Client: The target is the bacterial flagellar protein FlbD: MINVTRLNGEPFVLNALYIEKVQALPDTTISLANGKTYFVQESVETVIQLSTDYYRNVGLIDLHAKVVDENDETN

The starting antibody Fv is: VH: EVQLVESGAEVKKPGSSVKVSCKASGYTFTSLLIHWVRQAPGQGLEWMGGIVDDQGESYYAQKFQGRVTITADESTSTAYMELSSLRSEDTAVYYCAREDPETHTYLDVWGQGTTVTVSS VL: QSALTQPASVSGSLGQSVTISCTGTSSDVKDYNYFSWYQQHPGKAPNLMIYEDKRASGVSNRFSGSKSGNTASLTISGLQAEDEADYYCSSRLGNLRFVFGGGTKLTVL

Predicted structure:
């Protein structure tokens, strides 16, 4: 989940795994695989960074859960 | 194919309000982004505002702020534009138009237009 | 706020080419982007012809669009009588806004 902001300033959370594309049109436009479209205040670069951090954290949480669980992964 | 069908022509007195509907058909599971554009007789196109139907998020041109309300009913795929405190200069054809869902920057499907006449 | 300037009218003879310009002139707008062109025949709704440098589905290859800076151009080659119409440019601005030019009446001689 990433934290983004509607054009009117209202915050919301978005599942970055569903993002199909992100474009500046000129508003930053997030298209989801389910056909939903969101316009956000964050730049394309910011959305990329938020999504990248999320993907890393999901991997890191999975690795750290599995490092606690990874040291027990053969359990 | 996507179609936008607007409500019928209206004749209104000054000071009243009008509500025009725009029903969309022929699409599936996408956000419907509807814009309203008007055209006074012999004049050009004028953007009034728009809405994303599944979020109820609406945006208005400054000229119409306070007089126009754009709403949507996602369950019926219908957008509405209500213009209040009507004046004779509000006599125009009112179009709804869909923002293209692939590019999001162009108005690719237009309603047939609703003629609103404001006269005493 | 944002203005798009088009010539009020242009004319051309059958078989010739014409170009209609559209210039963003507001100092409040850094860059005008995502220009599009709409054709409108009398009594009809506008119809999308060009978005950026691409033709809308079903539009003749006689129509082409281009952009340089804040000026977009619509070129119609091989003019036909049916091309006689009003032409509007538009640009997409932030906060979901569209802006339209004042329109250009094309007369085919």
């Amino acid at each position: 989940m990433i934290n983004v902001t509607r054009l009117n300033g209202e915050p919301f959370v978005l599942n970055a795994l569903y993002i199909e594309k992100v474009q500046a049109l000129p508003d930053t436009t997030i298209s989801l695989a389910n056909g939903k479209t969101y316009f956000v205040q964050e730049s394309v670069e910011t959305v990329i960074q938020l999504s990248t951090d999320y993907y890393r954290n999901v991997g890191l949480i999975d690795l750290h859960a599995k490092v606690v669980d990874e040291n027990d992964e053969t359990n | 194919e996507v179609q936008l069908v607007e409500s019928g022509a209206e004749v209104k007195k000054p000071g009243s309000s009008v509500k025009v509907s725009c029903k969309a058909s022929g699409y599936t599971f996408t956000s419907l982004l509807i814009h309203w554009v008007r055209q006074a007789p012999g004049q050009g196109l004028e953007w009034m505002g728009g809405i994303v139907d599944d979020q109820g998020e609406s945006y208005y041109a400054q000229k119409f702020q306070g007089r126009v309300t754009i709403t949507a009913d996602e369950s019926t795929s219908t957008a509405y534009m209500e213009l209040s405190s009507l004046r004779s200069e509000d006599t125009a054809v009112y179009y709804c138009a869909r923002e293209d869902p692939e590019t999001h920057t162009y108005l690719d499907v237009w309603g047939q237009g609703t003629t609103v006449t404001v006269s005493s | 706020q944002s203005a798009l300037t088009q010539p009020a009218s242009v004319s051309g003879s059958l078989g010739q080419s014409v170009t209609i310009s559209c210039t963003g002139t507001s100092s409040d707008v850094k860059d005008y982007n995502y220009f599009s062109w709409y054709q409108q025949h009398p009594g009809k709704a506008p119809n999308l012809m060009i978005y950026e440098d691409k033709r809308a589905s079903g539009v003749s290859n006689r129509f082409s669009g281009s952009k340089s800076g804040n000026t977009a151009s619509l070129t119609i080659s091989g003019l036909q009588a049916e091309d006689e119409a009003d032409y509007y440019c538009s640009s997409r601005l932030g906060n979901l806004r569209f802006v339209f030019g004042g329109g250009t009446k094309l007369t085919v001689l």

Consultant: Every structure and outcome here comes from computed predictions rather than measurements.

Client: Numbering sequentially along the antibody's heavy (HC) and light (LC) chains, the first design has HC Gln55Asp and LC Arg92Thr. The glutamine contacts target Tyr38 and the Thr37 backbone; the arginine rests against target Pro26. What happens?

Consultant: It ranks far lower than the start, which remains the running best. No reliable binding pose emerges, so contacts cannot show which replacement is responsible.

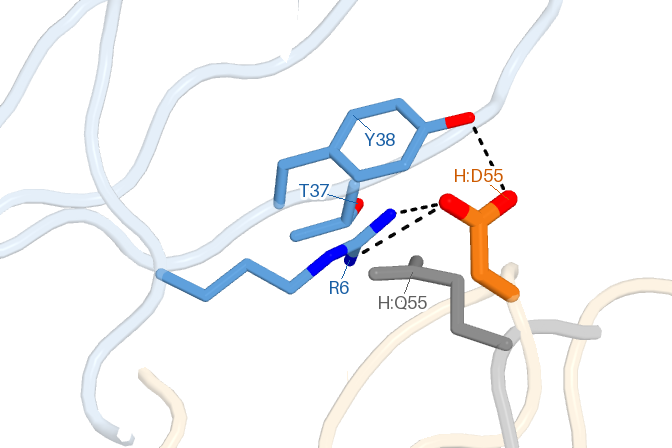
HC Gln55Asp near target Arg6, Thr37 and Tyr38, with the old side chain gray, the new one orange and target residues blue. In every panel, a dashed line is a polar contact in that particular model; the discussion ignores those that don't recur across predictions.

Client: What about HC Phe29Tyr and LC Gly94Ala? The originals only graze target Asn34 to Lys36, and Pro26 and Asp27, respectively.

Consultant: Predicted affinity is essentially unchanged, so the start stays. HC Tyr29 makes no lasting contact and LC Ala94 remains peripheral, which may explain the tolerance.

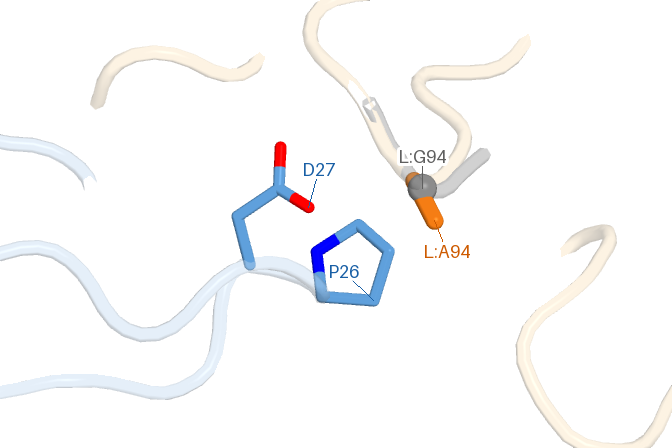
LC Gly94Ala beside target Pro26 and Asp27.

Client: And HC His104Gln with LC Tyr34Val? The histidine touches target Leu25, Thr29 and Thr37; the tyrosine covers target Leu25 and Pro26 and hydrogen-bonds to the Ala24 backbone.

Consultant: This is predicted to weaken binding. The glutamine finds target Leu25, Thr29 and Phe39, but the valine loses the tyrosine's contacts, probably because it is short and has no hydroxyl.

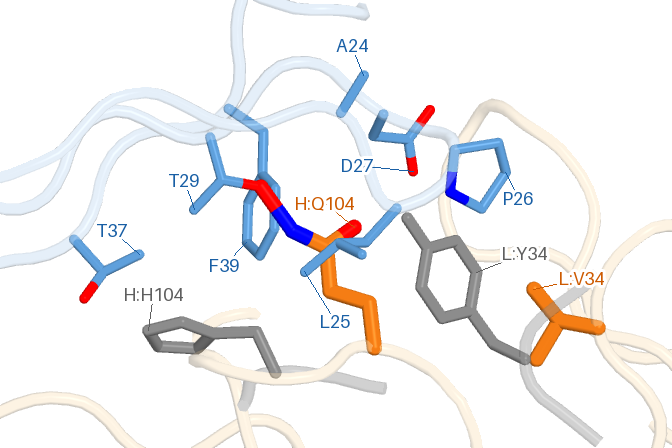
HC His104Gln and LC Tyr34Val around target Ala24, Leu25, Pro26 and Thr29.

Client: How about HC Ser31Thr and HC Leu33Val? The serine hydrogen-bonds to the target backbone at Gly35 and Thr37; the leucine meets target Phe39.

Consultant: The design ranks higher and becomes the running best. Threonine keeps both bonds and adds packing against target Lys36 and Thr37, while valine still meets Phe39. Threonine's extra methyl may fit this strand more snugly, though either replacement could contribute.

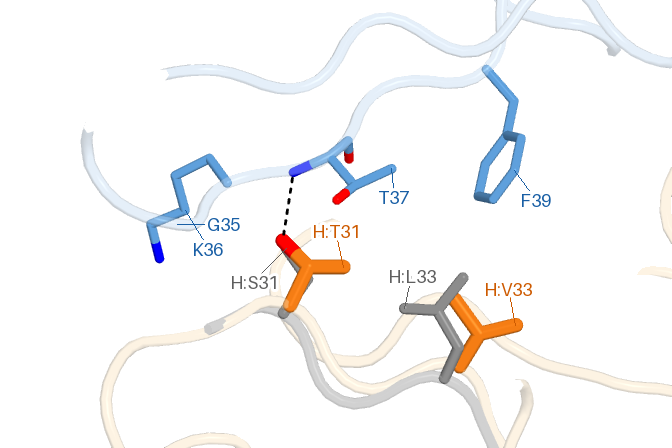
HC Ser31Thr and HC Leu33Val with target Gly35, Lys36, Thr37 and Phe39.

Client: From there, what do HC Thr31Gln and HC Glu57Trp do? The threonine holds that strand, and the glutamate forms a salt bridge with target Arg6.

Consultant: Predicted affinity decreases sharply. Glutamine loses the bond to target Gly35, and tryptophan lies against target Arg6 and Leu7 without pairing charges. Bulk seems a poor substitute for those polar contacts.

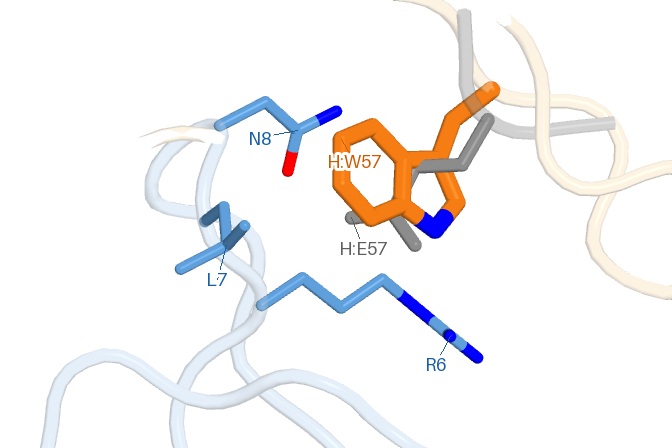
HC Glu57Trp near target Arg6, Leu7 and Asn8.

Client: And HC Val33Pro with LC Gly94Ala? The valine contacts target Phe39; the glycine skims Pro26 and Asp27.

Consultant: They are expected to reduce affinity. Both positions keep those contacts, but HC Thr31 loses target Thr37, and HC Asp54 its salt bridge to target Lys36. Since the alanine was tolerated earlier, proline distorting the loop is the likelier cause.

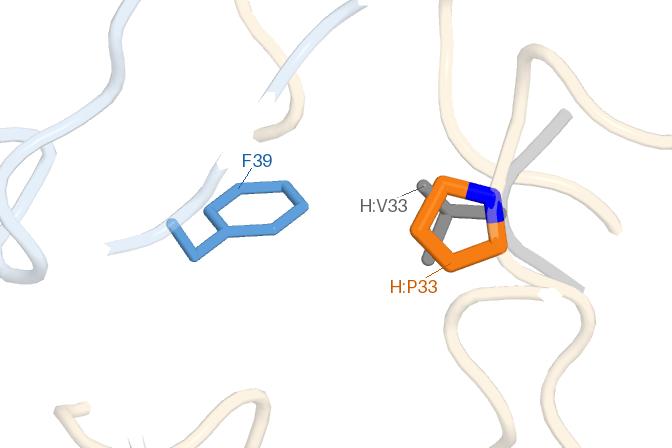
HC Val33Pro beside target Phe39.

Client: What of HC Asp53Val and LC Asn95Tyr? The aspartate has no stable target contact; the asparagine's backbone hydrogen-bonds to target Asp27.

Consultant: These are predicted to strengthen binding, and both join the running best. Tyrosine keeps the backbone bond and adds packing against target Leu7, a plausible hydrophobic gain. The valine makes no lasting contact, but could help indirectly.

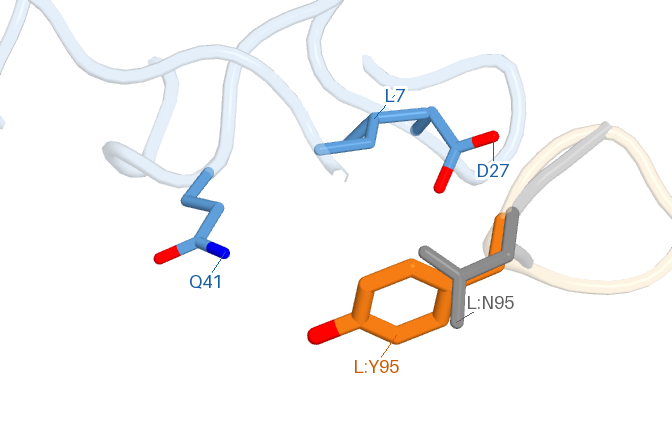
LC Asn95Tyr with target Leu7, Asp27 and Gln41.

Client: Next come HC Asp54Glu and HC Thr105Ser. The aspartate pairs with target Lys36, and the threonine sits against target Leu25.

Consultant: The design ranks far lower. Glutamate retains the salt bridge, while serine trades packing for a hydrogen bond to the target's Leu25 backbone. Losing a methyl beside that leucine may matter, but the effects aren't separated.

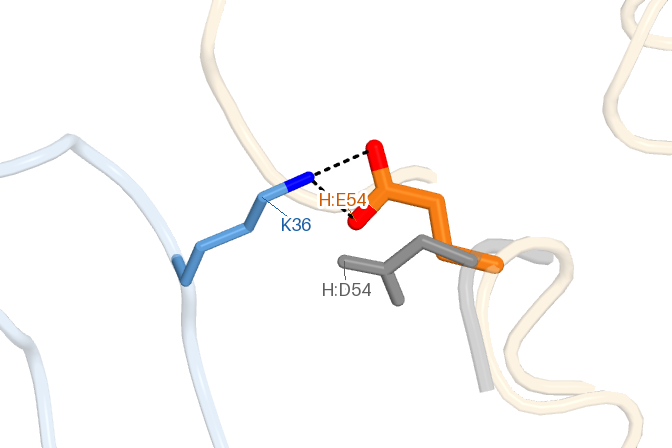
HC Asp54Glu beside target Lys36.

Client: What about HC Thr31Asn and HC His104Asn? The threonine engages target Gly35 and Thr37; the histidine now hydrogen-bonds to Thr37 and lies against it and Phe39.

Consultant: They are predicted to diminish binding greatly. HC Asn31 still hydrogen-bonds to the strand, but HC Asn104 keeps only target Phe39. Losing the ring against Thr37 may contribute.

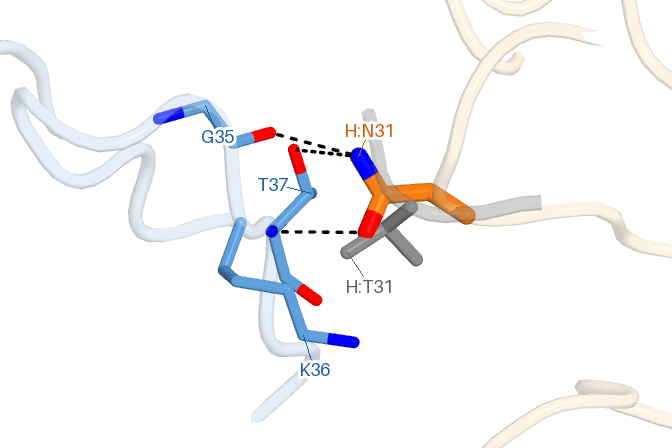
HC Thr31Asn near target Gly35, Lys36 and Thr37.

Client: And LC Tyr95Ser with LC Leu96Glu? Both originals touch target Leu7 and bond to Asp27 through their backbones; the leucine also reaches Phe39.

Consultant: Predicted affinity decreases steeply. Neither new residue holds the target. Hydrophobic cover is lost, and the glutamate may also repel target Asp27.

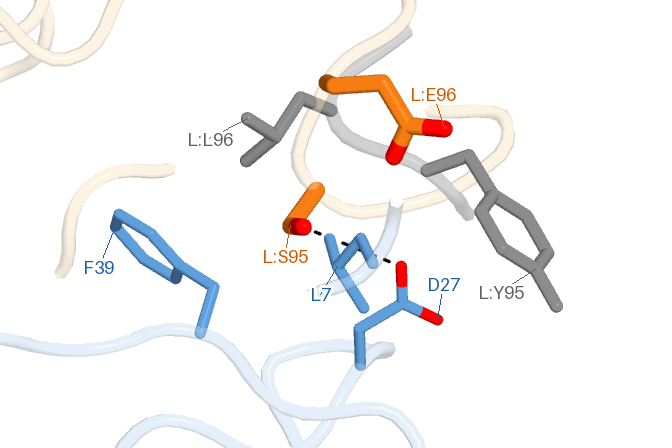
LC Tyr95Ser and LC Leu96Glu near target Leu7, Asp27 and Phe39, with the old binder overlaid on the new pose.

Client: How do HC Thr105Met and LC Leu93Arg fare? The threonine contacts target Leu25; the leucine just brushes target Pro26 and Asp27.

Consultant: They rank far lower than the running best. The contacts are essentially unchanged and don't explain the drop.

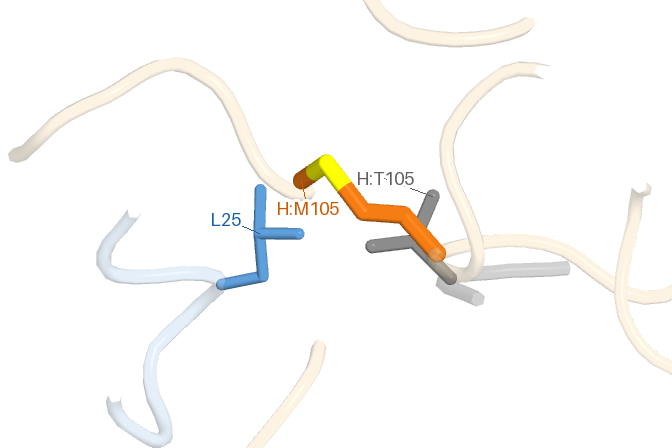
HC Thr105Met beside target Leu25.

Client: What about HC His104Tyr and LC Leu96Thr? The histidine meets target Thr37 and Phe39, the leucine target Leu7, Asp27 and Phe39.

Consultant: This is expected to reduce affinity greatly. Tyrosine preserves the histidine's contacts, whereas threonine merely grazes target Leu7. That points toward the loss of the larger hydrophobic side chain at LC 96.

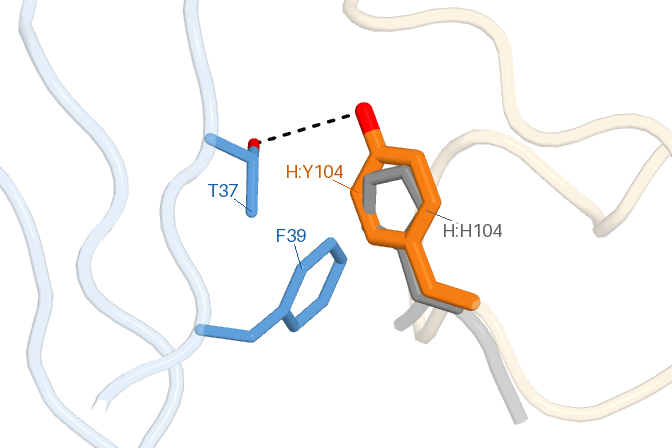
HC His104Tyr with target Thr37 and Phe39.

Client: HC Thr31Ser and LC Tyr95Asn restore starting residues. The threonine contacts target Gly35 and Thr37, the tyrosine target Leu7 and Asp27. What follows?

Consultant: The design ranks lower. Serine only skims the strand, and asparagine keeps the bond to target Asp27 but loses Leu7. This suggests that the threonine, the tyrosine or both contributed to the earlier gains.

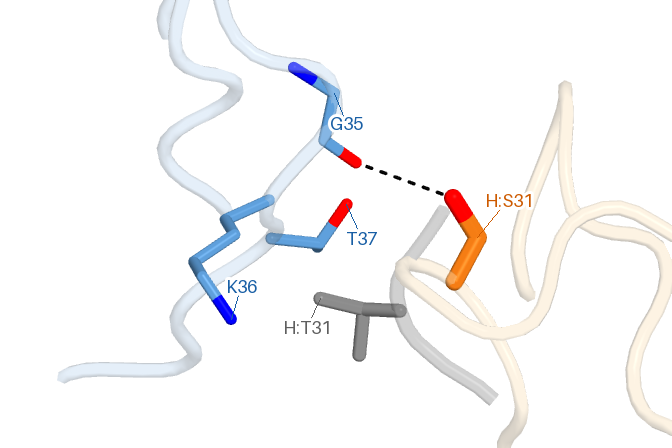
HC Thr31Ser near target Gly35, Lys36 and Thr37.

Client: And HC Thr30Gln with LC Arg92Met? The threonine brushes target Gly35; the arginine lies against target Pro26.

Consultant: They are predicted to weaken binding substantially. Methionine keeps Pro26, but the glutamine has no stable contact and neighbouring HC Thr31 loses target Thr37. A shifted loop is one possible cause.

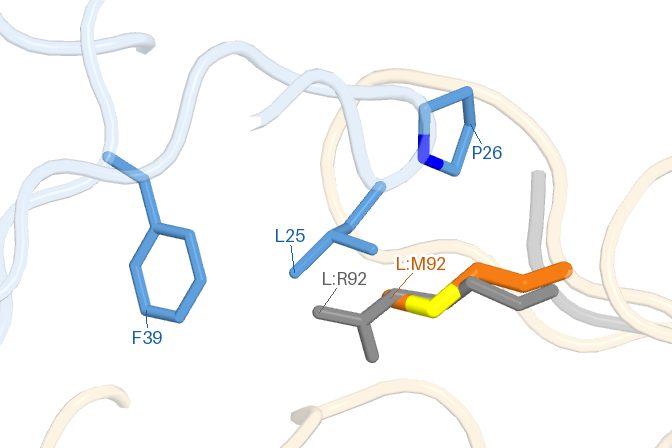
LC Arg92Met near target Leu25, Pro26 and Phe39.

Client: What of HC Asp54Trp and HC Thr103Gly? The aspartate pairs with target Lys36; the threonine lightly touches target Leu25.

Consultant: Predicted affinity decreases. Glycine stays marginal, and tryptophan lies against target Lys36 and Tyr38. The salt bridge disappears, as do bonds from HC Thr31 and HC Gln55 to the target's Thr37 backbone, probably outweighing the new packing.

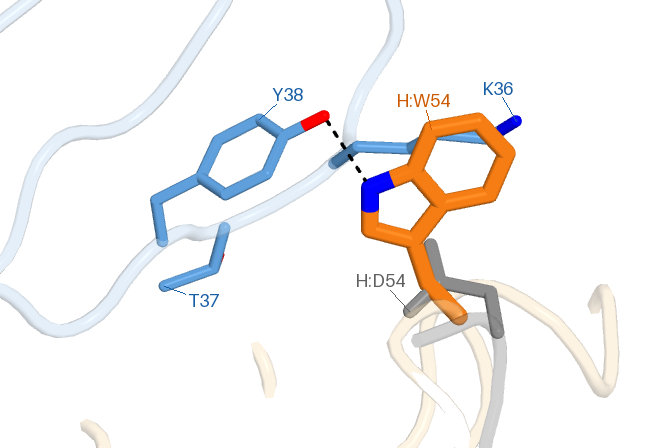
HC Asp54Trp with target Lys36, Thr37 and Tyr38.

Client: How about HC Gln55Tyr and HC Thr103Phe? The glutamine hydrogen-bonds to target Arg6 and the Thr37 backbone and touches Tyr38; the threonine grazes Leu25.

Consultant: The pair is predicted to diminish binding. Phenylalanine adds little contact, and tyrosine meets target Arg6 and Tyr38 without the hydrogen bonds. HC Glu57 also loses its salt bridge, so the cost is plausibly polar.

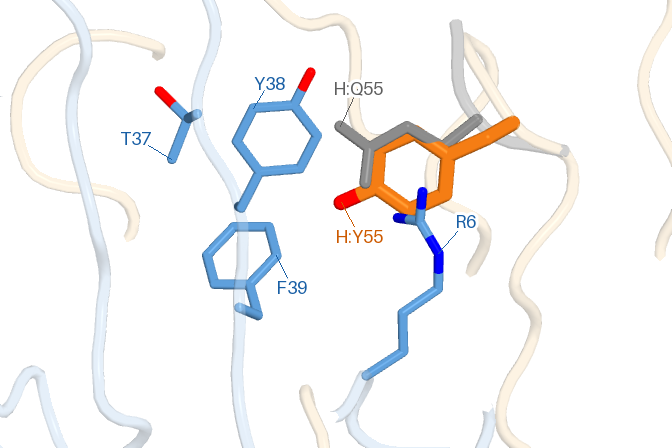
HC Gln55Tyr near target Arg6, Thr37, Tyr38 and Phe39.

Client: And HC Phe29His with HC His104Tyr? The phenylalanine skims target Asn34 and Gly35; the histidine engages target Thr37 and Phe39.

Consultant: The design ranks about level with the running best, which stays. HC His29 is peripheral, and HC Tyr104 covers target Thr37 and Phe39 without the hydrogen bond. Ring packing may be what counts there.

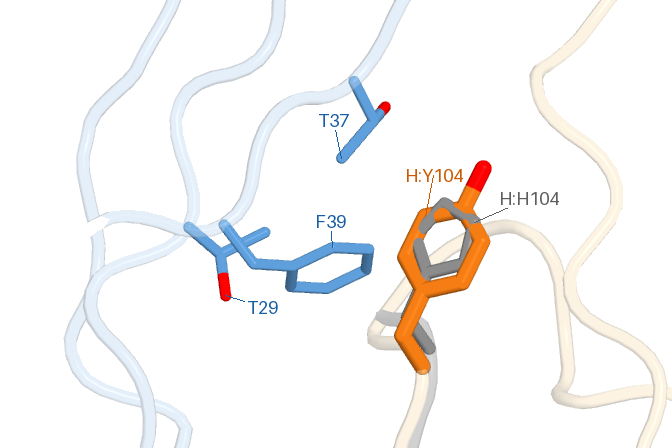
HC His104Tyr beside target Thr29, Thr37 and Phe39.

Client: What about HC Thr31Ile and HC Glu102Tyr? The threonine bonds to target Gly35 and Thr37; the glutamate scarcely reaches target Lys21.

Consultant: They are expected to reduce affinity sharply. Tyrosine remains marginal, while isoleucine touches target Thr37 but loses both hydrogen bonds, and HC His104 loses Thr37 altogether. The missing hydroxyl is a likely contributor.

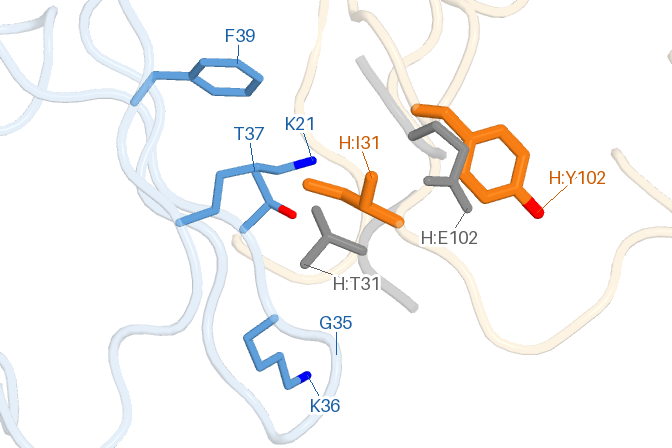
HC Thr31Ile and HC Glu102Tyr near target Lys21, Gly35 and Thr37.

Client: Which design is best overall?

Consultant: The one carrying HC Ser31Thr, HC Leu33Val, HC Asp53Val and LC Asn95Tyr. It ranks far higher than the start, with a confidently predicted interface.

Its sequence is: VH: EVQLVESGAEVKKPGSSVKVSCKASGYTFTTLVIHWVRQAPGQGLEWMGGIVVDQGESYYAQKFQGRVTITADESTSTAYMELSSLRSEDTAVYYCAREDPETHTYLDVWGQGTTVTVSS VL: QSALTQPASVSGSLGQSVTISCTGTSSDVKDYNYFSWYQQHPGKAPNLMIYEDKRASGVSNRFSGSKSGNTASLTISGLQAEDEADYYCSSRLGYLRFVFGGGTKLTVL

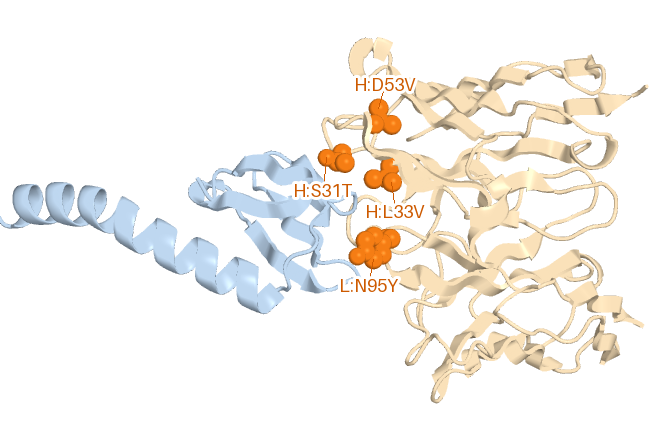
The whole complex, with the target pale blue, the binder pale orange and side chains that differ from the start as orange spheres.

Client: What does this target want from a binder?

Consultant: The replacements came in pairs, so individual preferences are inferred. Along the target's Gly35 to Phe39 strand and at Arg6, the predictions favor polar partners: threonine at HC 31 and glutamine at HC 55 for backbone hydrogen bonds, with acidic residues at HC 54 and HC 57 facing target Lys36 and Arg6.

Around target Leu7 and Phe39, they favor hydrophobic cover from LC Tyr95, LC Leu96 and HC Val33, plus a histidine or tyrosine ring at HC 104. Target Leu25 is met by HC Thr105 and LC Tyr34, and Pro26 by that tyrosine and LC Arg92.

They disfavor trading the polar partners for bulky aromatics, proline at HC 33, and polar or charged residues at LC 96. The favored designs add packing while keeping the hydrogen bonds to the target's strand.